Side-chain edits in a minibinder against an Arthrobacter Hpt domain

The site on this Hpt domain-containing protein from Arthrobacter pityocampae poses a problem of mixed chemistry. Its helices present hydrophobic side chains alongside serines and charges of both signs, so a binder must bury nonpolar surface without leaving polar groups stranded. All structures and outcomes described here are computed predictions for the interface, not measurements.

Target sequence: MPPNADPDLPLLDLTVLGDLERQLGEPGPARAFVRDYIAAFGDRYLRLERSITDQDPAAALEAVLSLRSSSIMVGAERLAALASALGTAVSSASPGSARRALPELERCGLATIGKLETLYLDPV

Starting binder, 73 residues: DKKFIKKLNSPKAKKKIKELFGDKADKYIKKLTKAFKKSKTEKEYLKEVLKIGVEAGKGQKLLDVADEIGPYQ

The two are predicted to dock like this:
């Protein structure tokens, strides 16, 4: 079975960003980080996909760890879990498992940035 | 603790931190050391690293450096 995230994990935990704003003393820097996160997701996913296709585990691990850590920081718990599982597949030299995990990671990432836009950056 | 502090002061780590902060690299190595010492988990450490980087306008870049040379790799 391909690795997957626990389905009970929230797609987005907004208390993470609330805590970050409180620690920074204002909302602007956290919002700027989120805007950069959204803007960079496509290139991060493409870099990860290419490194897996090119059978370059060092580049794949670097790309997926970057995605994991930035996802943790915006409260994207499900995406962080998927990135963590993909990192394990890369480290275990399981390229078939890593390749099979990419579509779900992409779908989760796109859903995550959509929620960041509608619930955090531009709430009704 | 000792292992990470040694790693943070390695030539590789200093080079990467100097690429971001130039002549202030030693200042930021000290900030990262403090962040590690006050943090009990990886999440706490990465949060402190992000705060340091965001204040300097280099949030994602410093987070990536911390992933590469961090105590949890």
């Amino acid at each position: 079975m391909p690795p997957n995230a626990d389905p009970d994990l929230p797609l987005l935990d907004l208390t993470v960003l609330g805590d970050l704003e409180r620690q920074l003393g204002e909302p602007g820097p956290a919002r700027a980080f989120v805007r950069d996160y959204i803007a960079a997701f496509g290139d991060r996913y493409l870099r990860l996909e290419r490194s897996i296709t090119d059978q370059d585990p060092a580049a794949a691990l670097e790309a997926v760890l970057s995605l994991r850590s930035s996802s943790i920081m915006v409260g994207a718990e499900r995406l962080a879990a998927l990135a963590s599982a993909l990192g394990t597949a890369v480290s275990s030299a399981s390229p078939g498992s890593a390749r099979r995990a990419l579509p779900e990671l992409e779908r989760c990432g796109l859903a995550t940035i959509g929620k960041l836009e509608t619930l955090y950056l531009d709430p009704v | 603790d000792k292992k990470f502090i040694k790693k943070l002061n390695s030539p590789k780590a200093k080079k990467k931190i100097k690429e971001l902060f130039g002549d202030k690299a030693d200042k930021y190595i000290k900030k990262l050391t403090k962040a590690f010492k006050k943090s009990k988990t990886e999440k706490e450490y990465l949060k402190e690293v992000l705060k340091i980087g965001v204040e300097a306008g280099k949030g994602q870049k410093l987070l990536d450096v911390a992933d590469e040379i961090g105590p949890y790799q």

The binder meets the site with its fourth and fifth helices. Each trial edits the baseline, the best binder so far, and is compared with it. An edit is retained only where stated.

Trial 1 combines Val54Ala and Asp67Thr. Binder Val54 rests against target Pro29, and binder Asp67 hydrogen-bonds to target Ser69. Predicted affinity is essentially unchanged. The alanine only grazes Pro29, while the threonine keeps the hydrogen bond and also contacts target Leu65, so a loss and a gain may cancel.

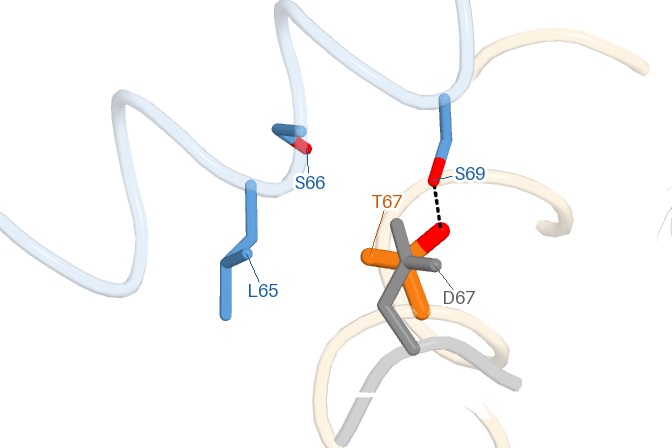
Asp67Thr near target Leu65, Ser66 and Ser69, with the old side chain gray, the new one orange and target residues blue. The close-ups each come from a single predicted structure, whose polar contacts are dashed; the text follows the consensus of the predictions, so the two can differ.

Trial 2 makes Lys47Arg in helix 4, where the lysine lies against target Met73. The edit is predicted to stabilize the complex and enters the baseline. The arginine only brushes target Gln23 and Met73, but binder Lys51 gains a hydrogen bond to Gln23, so the benefit may be indirect.

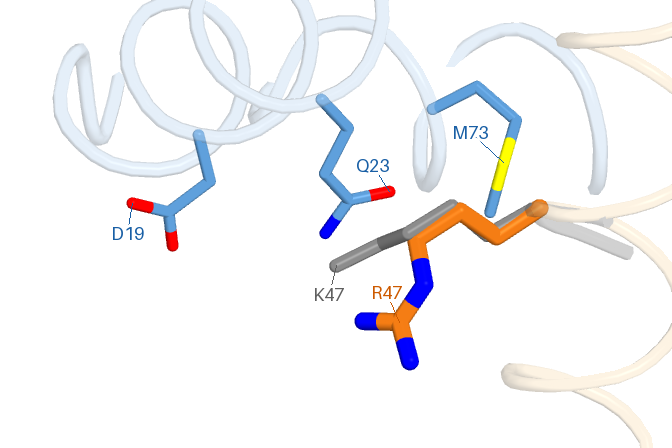
Lys47Arg with target Asp19, Gln23 and Met73.

Trial 3, Gln60Glu, alters a helix 5 residue that contacts target Phe33 and hydrogen-bonds to target Arg44. Predicted affinity decreases sharply. The glutamate still meets Phe33 but loses the hydrogen bond and sits close to target Asp36. Repulsion between the two carboxylates is the likely cause.

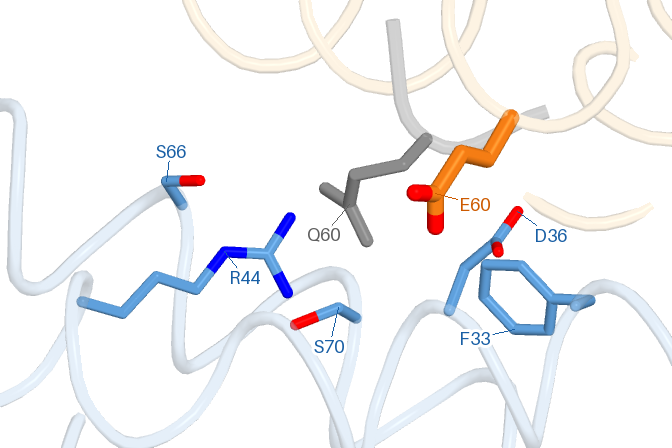
Gln60Glu with target Phe33, Asp36 and Arg44.

Trial 4 pairs Glu55Asp with Leu63Ile. The glutamate touches target Leu24, and the leucine covers target Ser69, Ser70 and Met73. Together they are predicted to destabilize the complex. The shorter aspartate scarcely reaches Leu24, and the isoleucine trades both serines for target Phe33. Binder Lys51 and Gln60 also lose hydrogen bonds. Either change of shape could be responsible.

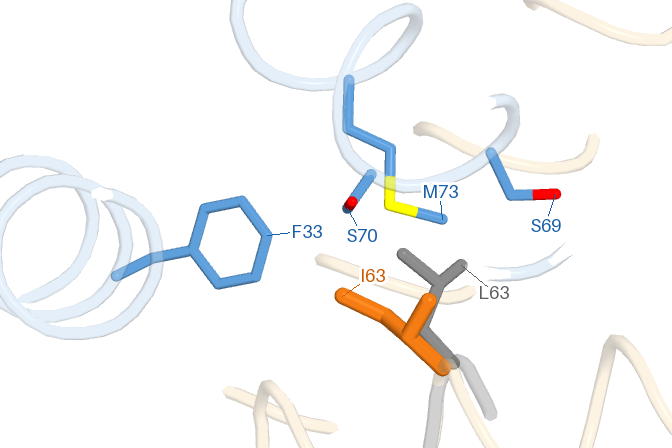
Leu63Ile with target Phe33, Ser69, Ser70 and Met73.

In trial 5, Val54Leu enlarges a side chain that now touches target Leu24, Pro29 and Phe33. Predicted affinity increases, and the edit is carried forward. The leucine keeps Leu24 and Pro29, though not Phe33, while binder Arg47 gains a salt bridge to target Asp19 and closer contact with target Gln23 and Met73. The larger residue may seat helix 4 more favorably.

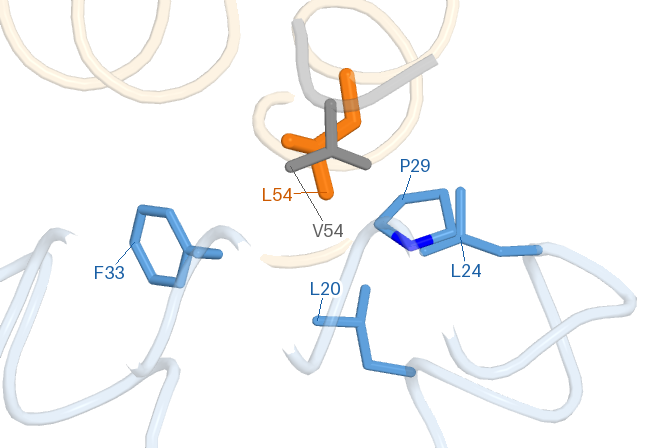
Val54Leu with target Leu20, Leu24, Pro29 and Phe33.

Trial 6 tests Leu63Met, with the leucine lying over target Ser69 and Ser70. The result is a decrease in predicted affinity. Methionine reaches target Phe33 and Met73 and keeps Ser70, but leaves Ser69, and binder Lys43 slips off target Val16. A flexible chain may fit this spot less snugly than leucine.

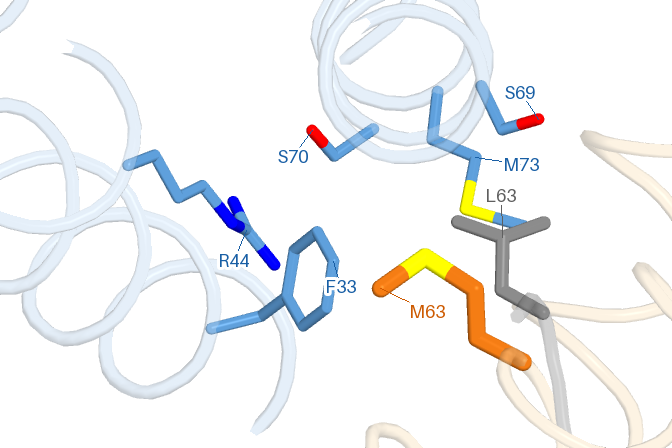
Leu63Met with target Phe33, Ser69, Ser70 and Met73.

Trial 7 introduces Leu46Pro within helix 4, replacing a contact with target Ser69 and Met73. The complex is predicted to be strongly destabilized. Proline makes only glancing contact with Met73, and binder residues 43, 54 and 63 each lose a contact. Lacking a backbone NH, proline probably distorts the helix as well as removing hydrophobic bulk.

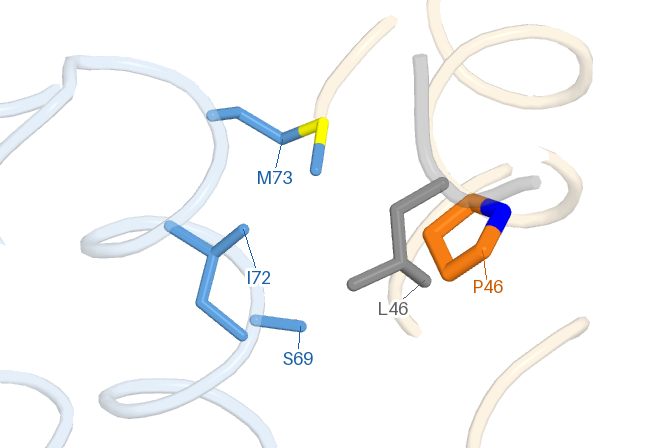
Leu46Pro with target Ser69, Ile72 and Met73.

Trial 8 combines Leu46Met, at that same contact, with Gln73Thr at the binder's C terminus, where the glutamine skims target Leu65. Predicted affinity falls. The methionine retains target Met73 but not Ser69, and the threonine has no lasting partner. Poorer fit at position 46 is plausible, although the two edits cannot be separated.

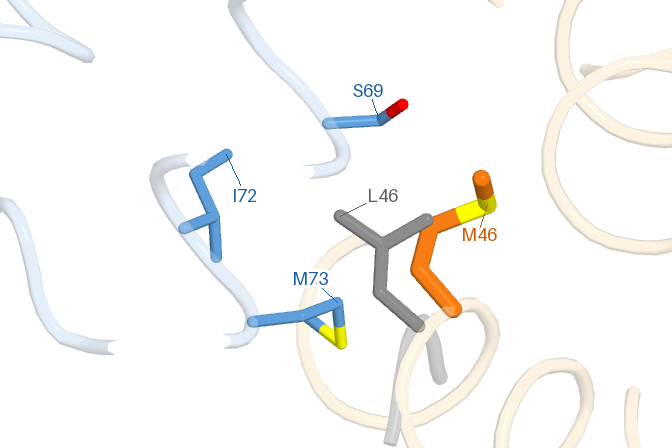
Leu46Met with target Ser69, Ile72 and Met73.

Trial 9, Glu42Gln, neutralizes the helix 4 residue that forms a salt bridge with target Arg68. This is predicted to destabilize the complex. Glutamine hardly engages Arg68, and the bridge from binder Arg47 to target Asp19 also disappears. Since the two side chains are similar in size, the negative charge appears to be what matters.

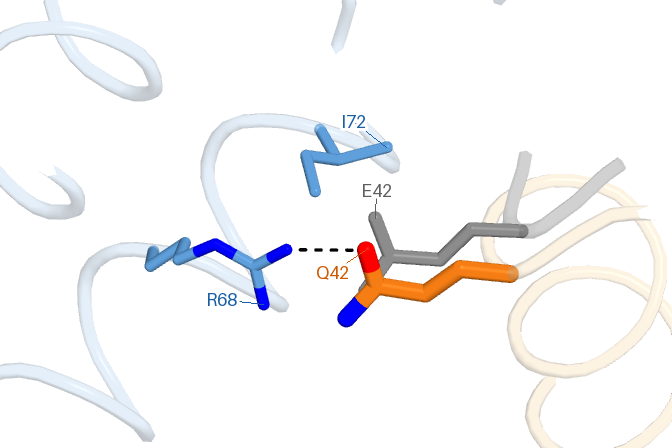
Glu42Gln with target Arg68 and Ile72.

Trial 10 joins Leu54Val to Asp64Lys. The leucine contacts target Leu24 and Pro29, and the aspartate hydrogen-bonds to target Ser66. Predicted affinity drops steeply, and the modelled pose is too uncertain for contacts to be read. Valine at position 54 supported a defined pose earlier, so suspicion falls on the charge reversal, which may set lysine against target Arg44.

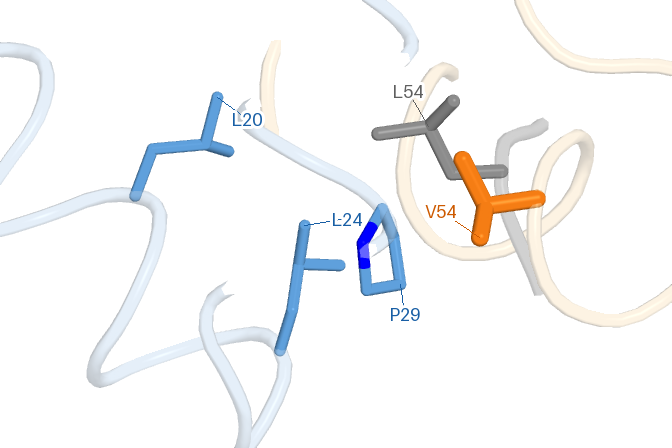
Leu54Val with target Leu20, Leu24 and Pro29.

Trial 11 applies Leu46Gln to the leucine lying against target Ser69 and Met73. The prediction is a less stable complex. Glutamine keeps only Met73, and binder Arg47 draws away from target Gln23 and Met73. Like proline and methionine, it gives up Ser69, which suggests that leucine's shape matters here in addition to its hydrophobicity.

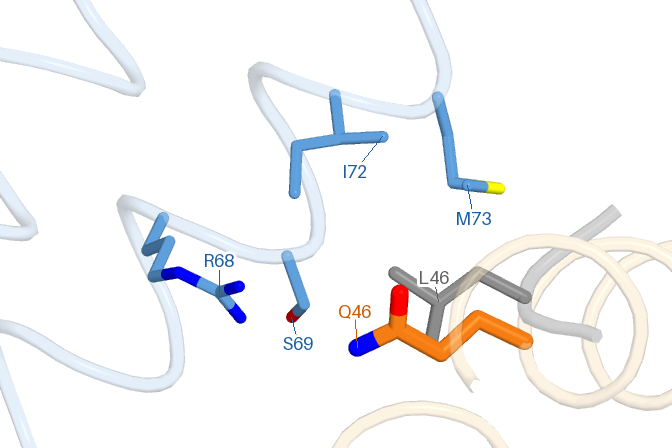
Leu46Gln with target Ser69, Ile72 and Met73.

Trial 12 makes Gln60Leu and Asp67Asn. The glutamine touches target Phe33 and hydrogen-bonds to target Arg44 and Ser66, while the aspartate touches target Leu65 and hydrogen-bonds to target Ser69. The pair is predicted to stabilize the complex, and both edits join the baseline. Leucine lies against target Phe33, Asp36 and Arg44, and asparagine keeps the Ser69 bond. Binder Arg47 exchanges its salt bridge for hydrogen bonds to target Gln23 and the Val16 backbone. Better nonpolar burial or the removal of a charge could account for the gain.

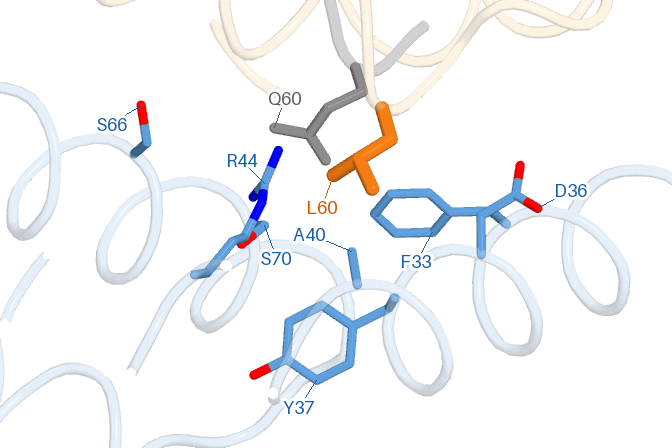
Gln60Leu with target Phe33, Asp36, Arg44 and Ser66.

Trial 13, Gly59Met, adds a side chain at a helix 5 position with no persistent target contact. A large decrease in predicted affinity follows. The methionine reaches target Phe33, but binder Arg47 loses both hydrogen bonds and its contact with target Leu20. The added bulk probably crowds the interface and shifts the helices.

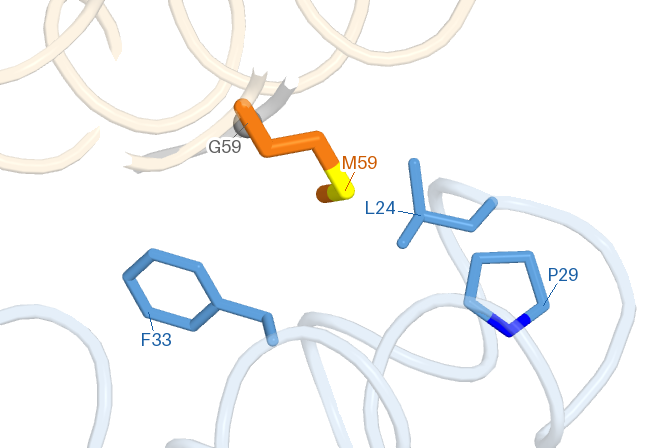
Gly59Met with target Leu24, Pro29 and Phe33.

Trial 14 combines Glu48Ser in helix 4 with Pro71Leu in helix 5, where neither original residue holds a target contact. Predicted affinity stays about level. Neither replacement engages the target steadily, which is consistent with the lack of effect.

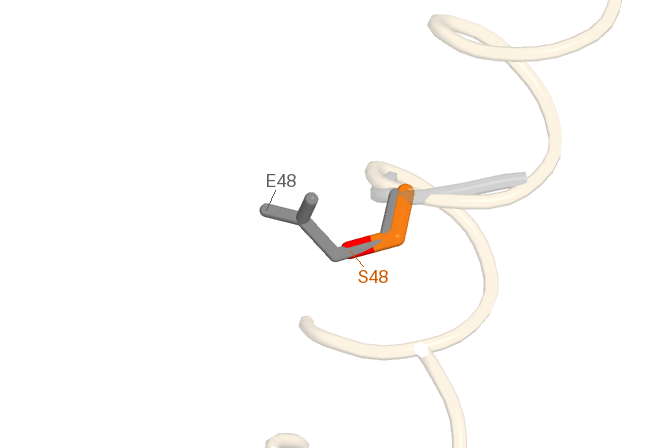
Glu48Ser, with no target residue close enough to be drawn.

Trial 15 pairs Leu50Gly with Glu68Pro. The leucine nestles among target Leu20, Phe33 and Met73, and the glutamate lies against the like-charged target Glu62. These edits are predicted to destabilize the complex severely. Glycine retains just a trace of contact with Met73, and proline has no steady partner. An emptied hydrophobic center probably outweighs any relief of repulsion, though both replacements can also weaken helices.

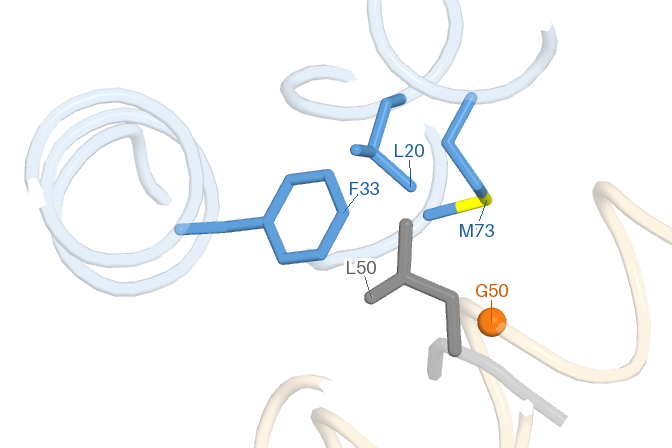
Leu50Gly with target Leu20, Phe33 and Met73.

Trial 16 combines Ala13Gly in helix 2 with Pro71Leu, again at positions without steady target contact. Predicted affinity increases, and both edits are retained. Leu71 now lies against target Leu61, Glu62 and Leu65, and binder Asn67 hydrogen-bonds to the Glu62 backbone. This extension of the interface is a plausible reason. However, the same leucine found no partner in trial 14, so it cannot take sole credit, and the contacts do not reveal what the glycine contributes.

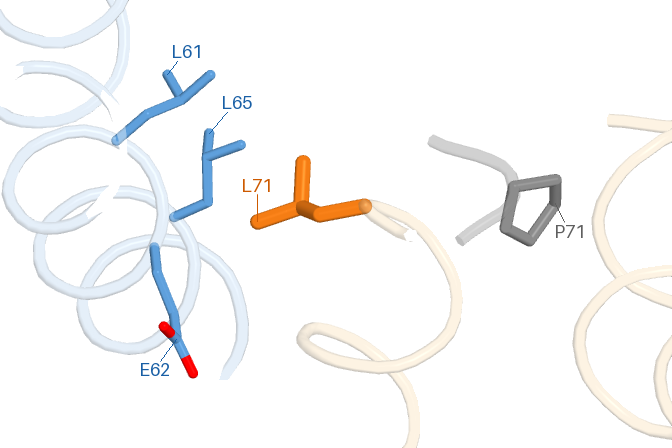
Pro71Leu with target Leu61, Glu62 and Leu65, the old binder being laid onto the new pose.

Trial 17 returns to Leu63Met, with the leucine now touching target Phe33, Ser70 and Met73. The edit is again predicted to destabilize the complex. Methionine exchanges Ser70 for Ser69, while binder Asn67 loses a hydrogen bond to target Ser66 and binder Leu71 leaves target Glu62. The longer chain may unsettle the far end of helix 5.

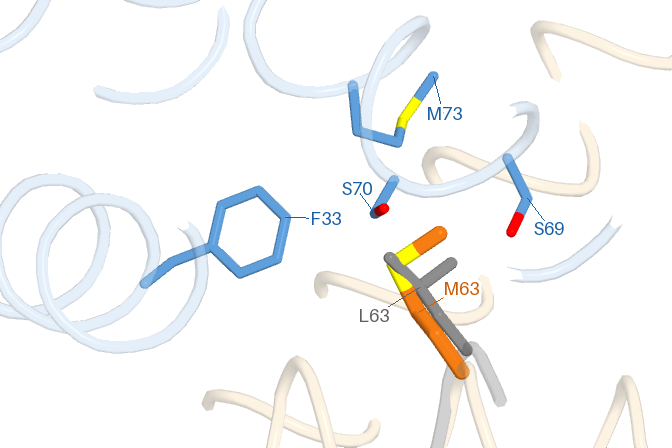
Leu63Met with target Phe33, Ser69, Ser70 and Met73.

Trial 18 tests Arg47Met, where the arginine now rests on target Met73. There is no appreciable change in predicted affinity. Methionine contacts target Leu20, Gln23 and Met73, suggesting that a long nonpolar chain can stand in for arginine in this setting.

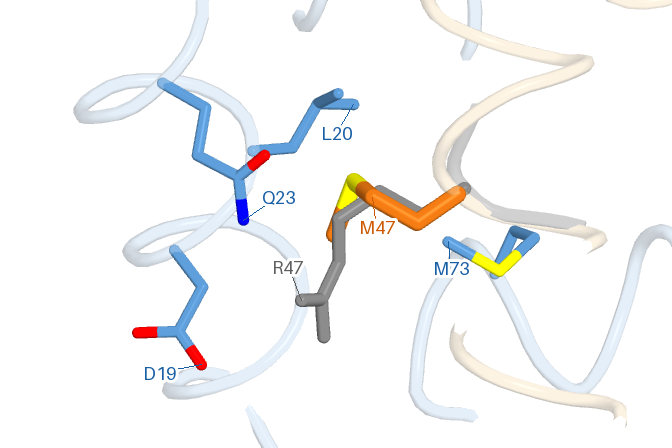
Arg47Met with target Asp19, Leu20, Gln23 and Met73.

The best design is the trial 16 baseline, carrying Ala13Gly, Lys47Arg, Val54Leu, Gln60Leu, Asp67Asn and Pro71Leu. Its interface is modelled with confidence, and its predicted affinity is far above that of the starting binder.

Final binder: DKKFIKKLNSPKGKKKIKELFGDKADKYIKKLTKAFKKSKTEKEYLREVLKIGLEAGKGLKLLDVANEIGLYQ

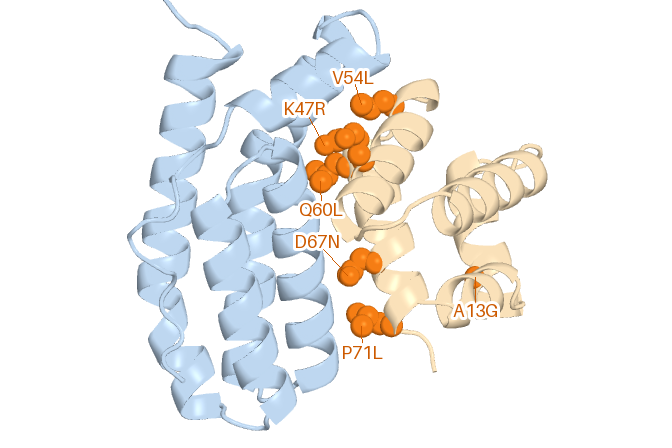
The whole final complex, with the target pale blue, the binder pale orange and side chains that differ from the start as orange spheres.

For this target, the predictions favor a leucine-rich center. Binder positions 46, 50 and 63 surround target Met73 and between them cover target Leu20, Phe33 and Ile72, with leucine preferred over every alternative tried. Leucine is also favored at binder position 54, against target Pro29, and, on the evidence of paired edits, at 60 against target Phe33 and at 71 against target Leu61 and Leu65. Position 47 accepts arginine or methionine.

Around that center, the predictions favor acids at binder positions 42 and 64, opposite target Arg68 and Arg44, and a small hydrogen-bonding side chain at 67. They disfavor an acid at 60 beside target Asp36, bulk at 59, proline at 46 and, less certainly, lysine at 64 and glycine at 50.